# Fitting a minibinder to a DUF6799 domain-containing protein

A tyrosine stands out among the leucines and lysines near the C-terminus of our target, a DUF6799 domain-containing protein. Its helix forms part of the site, alongside several strands and some loops bearing aspartates.

The target sequence is: MKNILLLMLFAFLSIGSLYSQDKNKIEDANYCILLDGKVFAQVDGKIIQLEEAKELNNGTIVNPDGSYMLSNKSEARLKDGQCIGFSGKLYESQEKLNQSLLKQYKKLKR

The starting design, a helical minibinder of 64 residues, is: DVEELLEKIARKFREMERDGYASDEEIEELLRLLFEARRKSKDLKVQQEAQQYKYRLFQIVLNQ

Predicted complex (target, then binder):
Amino acid sequence: MKNILLLMLFAFLSIGSLYSQDKNKIEDANYCILLDGKVFAQVDGKIIQLEEAKELNNGTIVNPDGSYMLSNKSEARLKDGQCIGFSGKLYESQEKLNQSLLKQYKKLKR
Amino acid sequence: DVEELLEKIARKFREMERDGYASDEEIEELLRLLFEARRKSKDLKVQQEAQQYKYRLFQIVLNQ
């Protein structure tokens, strides 16, 4: 029942990513964050709780419990409030991520 | 308290959307207010709303 909604959202996100090639050159505008023991993913303005492992663009795998595995098999855990962008880059806080994004968006202004 | 903060954020956002423009100072103020809202509440609804505003703000920055 609710699983169909998640599948449709996942498929839509994939299409949206291809569709948005002109307007979004900033990979880490999409990211995962650990909040209160749960991992949330922000994709194109939508926030969902991660229910399964998510592979990031650099090969890092992020698990719903906040653990992650780098492509070299190193394992670690996100700290509460820590973000990992879809590029695989870690940010110590949402504030640090926001500062980075603002700087990047300013350079892309049209 | 948190609701007042979210109401202030919503007002500022409406002004920015109406004008189609936000100064660097206004953008930084909004990001600070969004961070404050996240810090004051661990309510998932507040966290999701703050992230939505942030995404929309950056789309405005990209297009102005």

All structures and shifts in binding here are computed, and none is measured. Each candidate is built on the current lead, the best design so far, and compared with it.

## Around target Q94 and the neighboring strands

We begin with R38Q in the binder's second helix. The starting design cannot be placed reliably on the target, so the arginine has no contacts to describe. The change greatly improves predicted affinity, and this candidate becomes the current lead. Binder Q38 hydrogen-bonds to target Q94, suggesting that a shorter, neutral amide suits this spot better than a long cation.

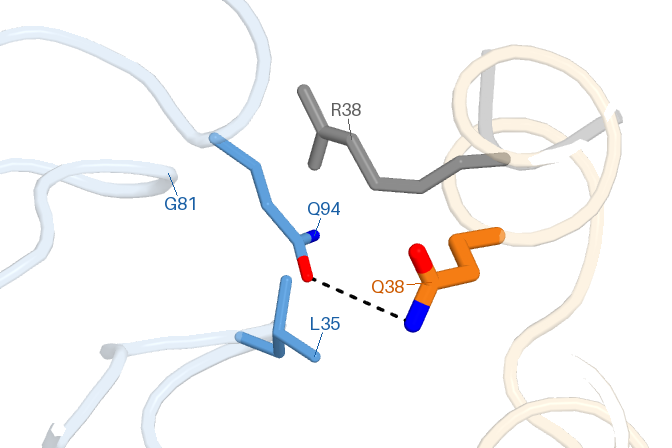
R38Q, with the old side chain in gray, the new one in orange, and target L35, G81 and Q94 in blue. Here and below, any dashes link polar atoms that lie close in one sampled model; the text counts only contacts that most of the models share.

Q51W, in the third helix, replaces a glutamine that hydrogen-bonds to target Y31 and rests against Q42. If it goes ahead, the current lead is expected to remain the better binder, so the glutamine stays. The indole reaches target Y31, I33, A41, Q42 and I47 but gives up the hydrogen bond. It may simply be too bulky to sit comfortably against these strands.

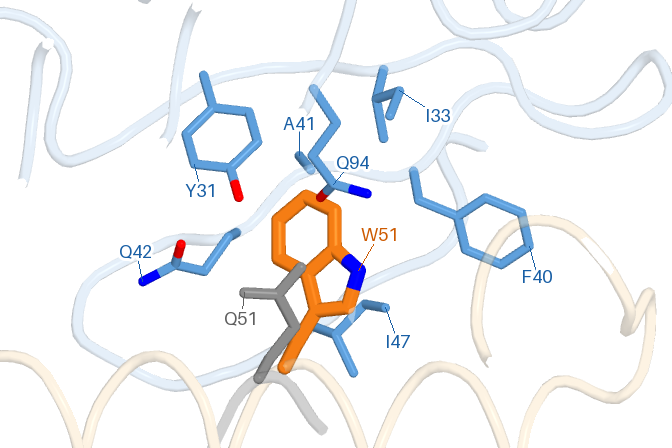
Q51W among target Y31, I33, A41, Q42 and I47.

K42R alters the loop between those binder helices, where the lysine forms a salt bridge with target D36. The modelled complex is likely tighter than with the current lead, and we keep the change. The arginine lies against target L35 and D36 and pairs with D80, which its broad guanidinium probably reaches more easily. Far away, a backbone hydrogen bond appears between binder L62 and target R110.

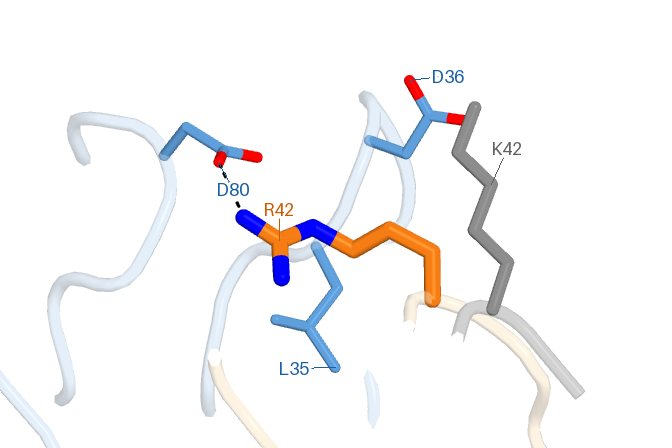
K42R beside target L35, D36 and D80.

Q38H+Q48Y replaces glutamines that make hydrogen bonds, the former to target Q94 and the latter, from the third helix, to the backbone of target G45 and I47. The pair weakens predicted affinity and is dropped. Binder H38 still bonds to target Q94 and also meets L35, whereas the tyrosine only leans on target K46 and I47. Losing the backbone bonds is a plausible cost, though neither change is tested alone.

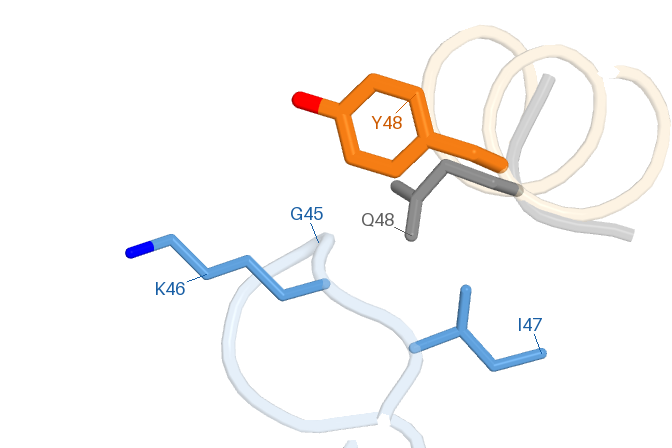
Q48Y beside target G45, K46 and I47.

R42W removes the loop arginine that touches target L35 and D36 and pairs with D80. With this change, the current lead is predicted to be matched, and it stays in place. The tryptophan covers the same residues without a salt bridge, so its broad surface may make up for the missing charge.

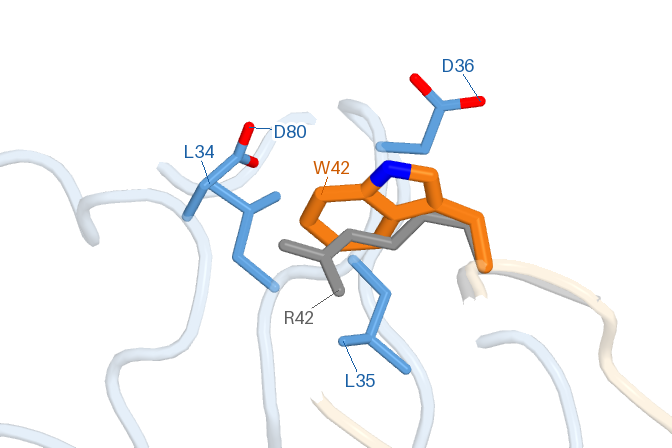
R42W with target L35, D36 and D80.

## Along the target's C-terminal helix

L62F sits near the end of the binder's third helix, where the leucine nestles against target Y105 and L108 and shares a backbone hydrogen bond with R110. The computed complex is likely far looser, so the change is discarded. The phenylalanine only grazes target Y105 and K109, while binder Q51 loses target I47 and binder V61 loses target K106. Perhaps the rigid ring fits poorly and displaces the helix.

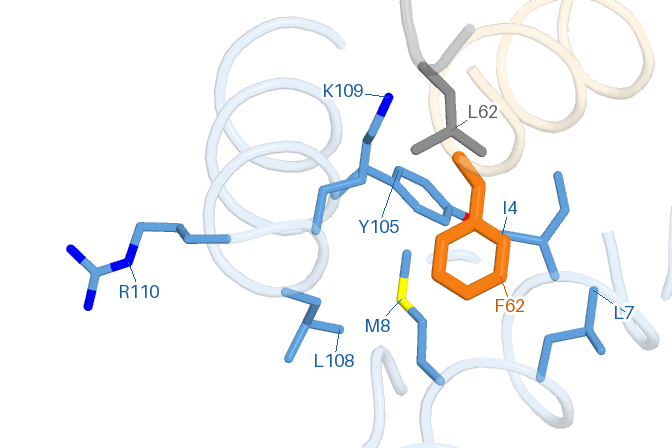
L62F near target Y105, L108, K109 and R110.

F35N exchanges a second-helix phenylalanine that lies across target Q94 and E95. This improves predicted affinity and is carried forward. The asparagine keeps contact with target E95, which now forms a salt bridge with binder R39. Binder K54 and Y55 settle against target N98 and D44 respectively, though the backbone bond to target R110 goes. A small amide probably suits this polar stretch better than a hydrophobic ring.

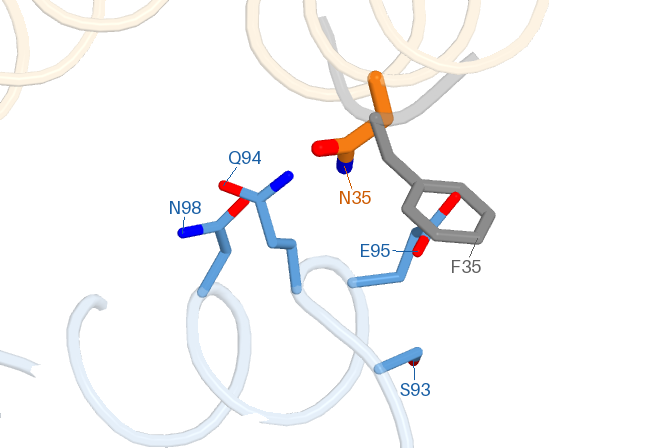
F35N facing target Q94, E95 and N98.

L62A trims the leucine lying against target Y105 and L108. If we make it, the current lead is expected to be much the better binder, so we keep leucine. The alanine scarcely reaches the end of the target helix. Binder N35 gains a hydrogen bond to target N98, but binder K54 loses its own, binder L31 parts from that asparagine, and binder R42 no longer rests on target D36. In this background, the leucine seems to steady the wider interface.

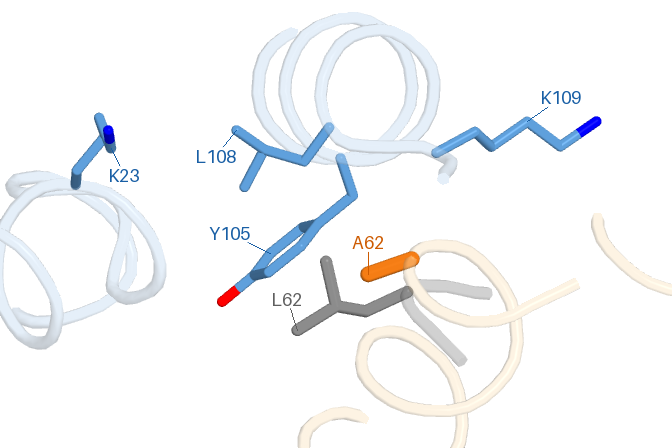
L62A near target Y105, L108 and K109.

## Between the target's strands and helix

Q51A+I60F changes the third helix. Binder Q51 now hydrogen-bonds to target Y31 and Q94 and touches Q42, G45 and I47, while binder I60 has no lasting partner on the target. The predicted complex is likely tighter, and both changes join the current lead. The alanine sits against target G45 and I47, and the phenylalanine finds no steady contact. Binder N35 and Q38 gain hydrogen bonds to target N98, the latter also to Q94, although binder D24 loses its salt bridge with target K106. A small residue at 51 may let the helices seat better, but an indirect effect of I60F cannot be excluded.

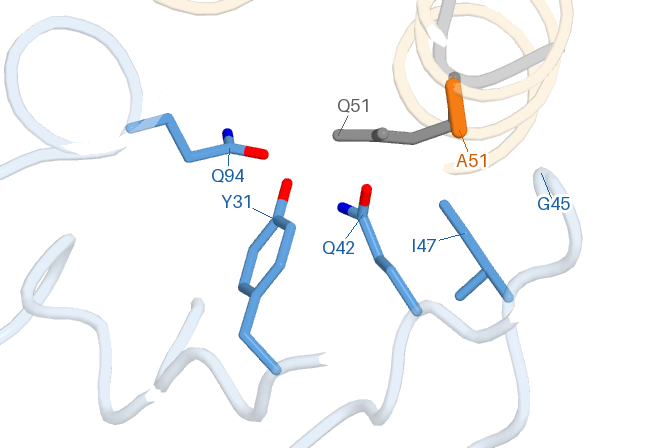
Q51A among target Y31, Q42, G45, I47 and Q94.

L62A comes up again, with the leucine now touching target N24 and L108. It leaves predicted affinity about as it is and is not adopted. The alanine merely brushes target Y105, L108 and K109, so local contacts do not explain the new tolerance. Possibly the rearranged interface depends less on this end.

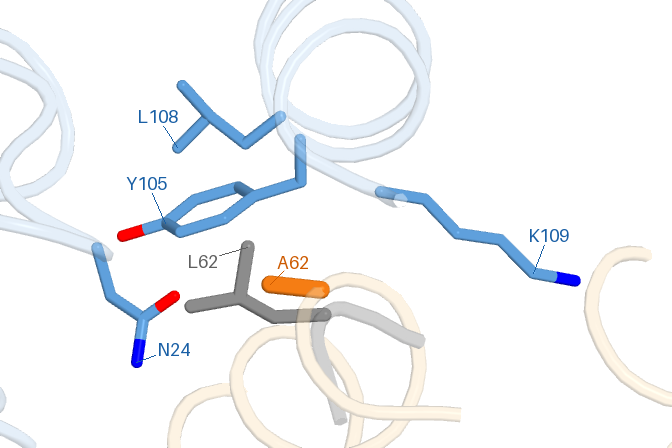
L62A with target N24, Y105, L108 and K109.

E28Q+D43A+K54L removes charges across the binder. In its second helix, E28 pairs with target K106; in its loop, D43 has no stable target contact; and in its third helix, K54 hydrogen-bonds to target Y31 and N98. With these changes, the current lead is predicted to be outperformed, so all are kept. Binder Q28 only skims target L102 and K106, and binder D24 recovers the salt bridge to that lysine. Binder L54 rests on target N98, and binder L31 on target Q99. Binder Q38 trades its hydrogen bond to target Q94 for simple contact, and binder Q48 eases off target I47. Avoiding a partly buried lysine could help, but the credit belongs to the set.

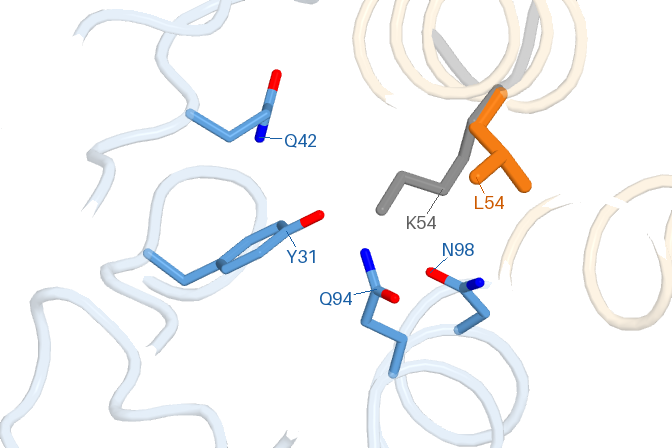
K54L among target Y31, Q42, Q94 and N98.

Q52E puts a charge on the third helix, where the glutamine hardly reaches target G45. The modelled complex is likely no different, and the current lead stands. The glutamate only grazes target G45 and K46, while binder L44 picks up target I47. The position is probably too peripheral for a useful salt bridge.

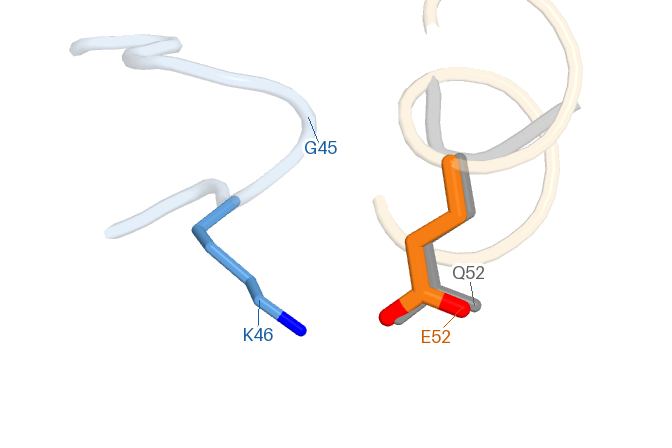
Q52E near target G45 and K46.

L31F enlarges a second-helix leucine set against target N98, Q99 and L102. Predicted affinity is essentially unchanged, so leucine stays. The ring keeps the same partners, but binder I27 loses target L102, and binder L54 and F58 lose target N98. Whatever the larger side chain adds, it seems to take from its neighbors.

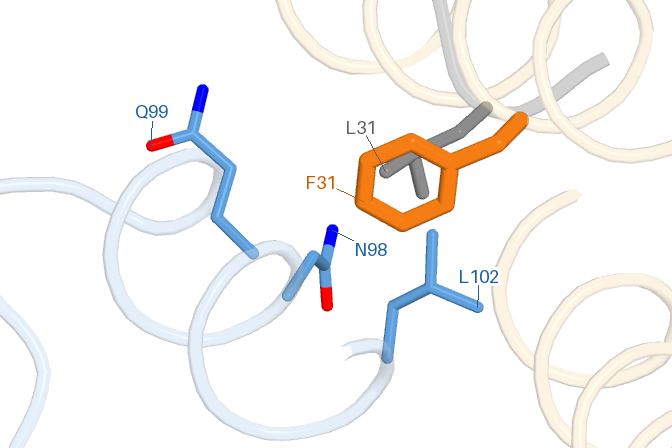
L31F against target N98, Q99 and L102.

## The binder's loop and third helix

R42K restores the original lysine where arginine now touches target L35 and forms salt bridges with D36 and D80. If it goes ahead, the current lead is expected to be equalled, and we retain arginine. The lysine makes only glancing contact with target L35, D36 and Q94. The contacts do not explain why arginine's earlier advantage has faded.

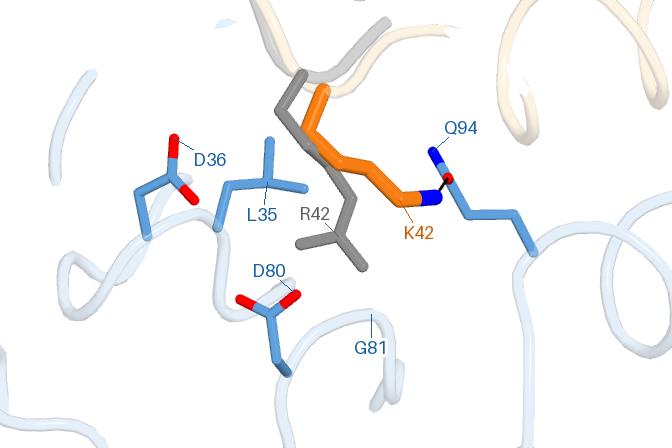
R42K with target L35, D36, D80 and Q94.

D24E+A51G lengthens the second-helix aspartate paired with target K106 and removes the methyl group lying against target G45 and I47. The computed complex is likely looser, so neither is kept. The glutamate preserves the salt bridge, but the glycine scarcely meets target Q42 and G45. Lost packing and glycine's poor helix propensity are plausible causes, though D24E may contribute.

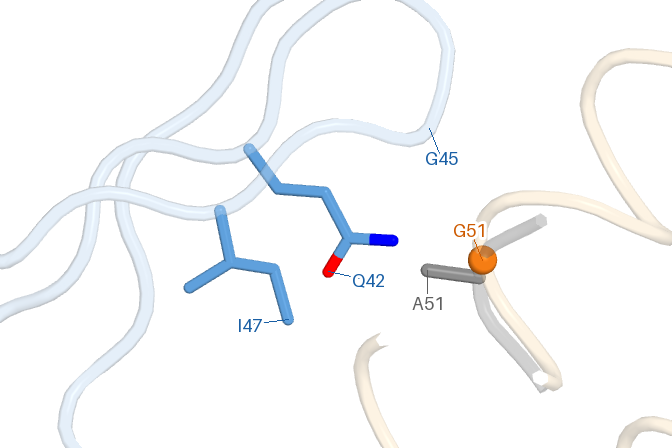
A51G facing target Q42, G45 and I47.

Y55H+L62A changes the third-helix tyrosine that covers target D44 and G45, along with the leucine against target Y105 and L108. Together they leave predicted affinity roughly where it is, and the current lead remains. The histidine keeps the tyrosine's partners, while the alanine makes only faint contacts around the end of the target helix. Binder L44 and A51 gain target I47 and Q42 respectively, which may offset any loss.

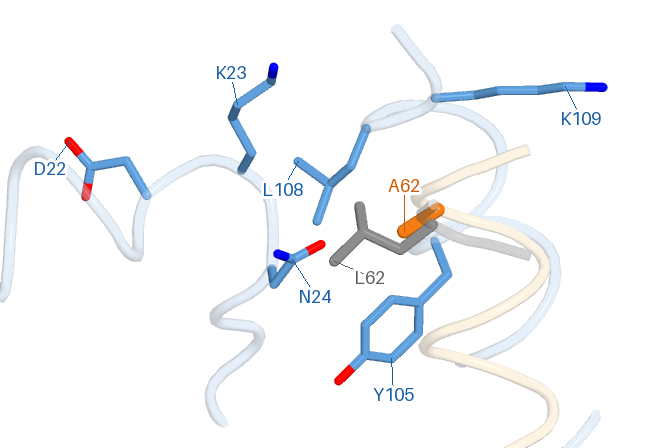
L62A near target N24, Y105, L108 and K109.

A51L+Q64E replaces the alanine against target G45 and I47 and the binder's terminal glutamine, whose backbone hydrogen-bonds to target K109. With this pair, the current lead is predicted to be by far the better binder, and both changes are set aside. The leucine contacts target Q42 and I47, and the glutamate only brushes K109. Binder L44 and Q48 move onto target I47, but binder Q47, Q48 and Y55 lose their holds on target Q94, K46 and D44 respectively. Bulk at 51 may shift the helix, although the terminal change could share the blame.

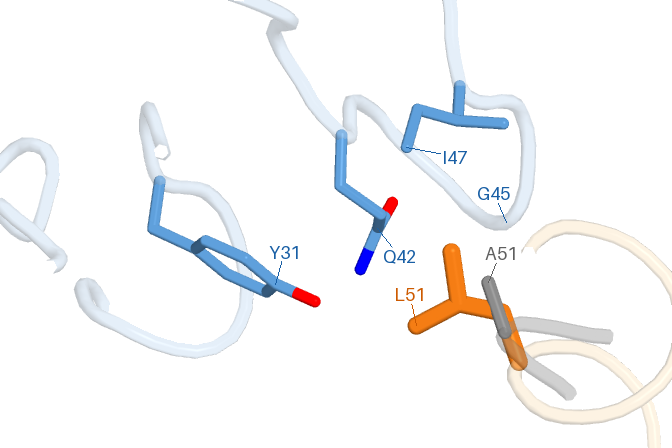
A51L among target Y31, Q42, G45 and I47.

R39Y+A51M+F58L changes the second-helix arginine paired with target E95, the alanine against target G45 and I47, and the third-helix phenylalanine spanning target N98, L101, L102 and Y105. The modelled complex is likely much looser, and the set is dropped. The tyrosine finds no steady partner, the methionine reaches target Y31, Q42 and I47, and the leucine keeps the ring's partners except N98. Binder Q48 gains contact with target I47, but binder Q47 loses its bond to target Q94 and binder V61 leaves target Y105. A lost salt bridge, crowding and thinner hydrophobic cover could each contribute.

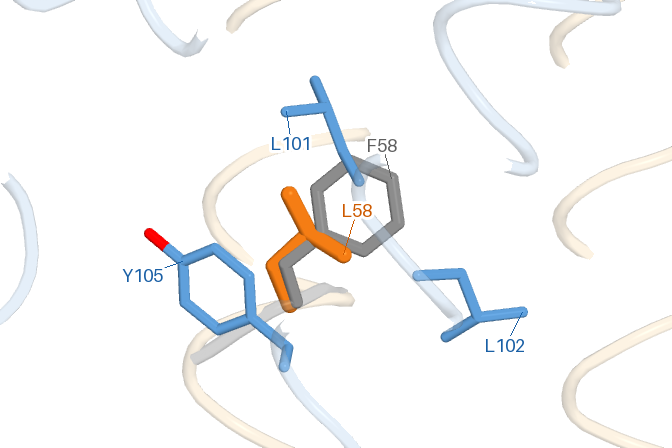
F58L against target L101, L102 and Y105, with the old binder laid onto the new pose.

## The interface as a whole

The best design carries E28Q+F35N+R38Q+K42R+D43A+Q51A+K54L+I60F. It is predicted to bind far better than the start, with a confidently modelled interface.

Its sequence is: DVEELLEKIARKFREMERDGYASDEEIQELLRLLNEAQRKSRALKVQQEAAQYLYRLFQFVLNQ

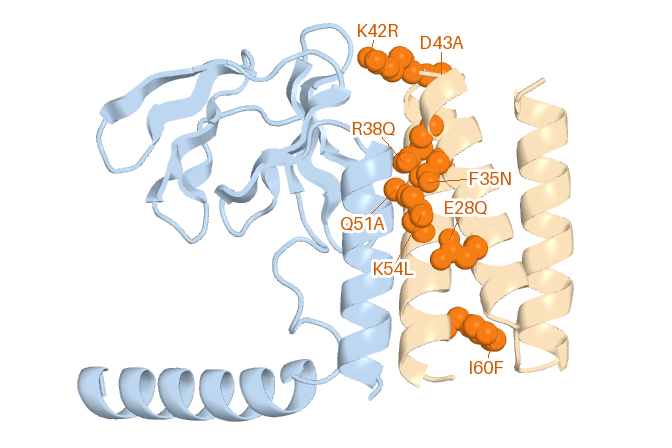
The final complex, with the target in pale blue, the binder in pale orange and side chains that differ from the start as orange spheres.

The predictions favor a binder that follows the changing chemistry of the target helix. Its polar stretch, Q94, E95 and N98, suits amides at binder positions 35 and 38, each supported by a single change, with binder R39 adding a salt bridge and Q47 a hydrogen bond. Farther along, target L101, L102, Y105 and L108 take hydrophobic partners, here binder I27, L31, F58, V61 and L62, while binder D24 pairs with target K106. Leucine is the safest choice at binder position 62, where phenylalanine fares badly and alanine is tolerated only in later backgrounds.

Against the strands, the favored arrangement has binder Q48 bonding to the target backbone and alanine at 51, with leucine nearby at 54, though these preferences rest on combined changes. Arginine at binder position 42 complements target D36 and D80, but is replaceable in some backgrounds. The predictions argue against arginine at binder position 38, phenylalanine at 35 and tryptophan at 51, and more tentatively against tyrosine at 48 or glycine, leucine or methionine at 51.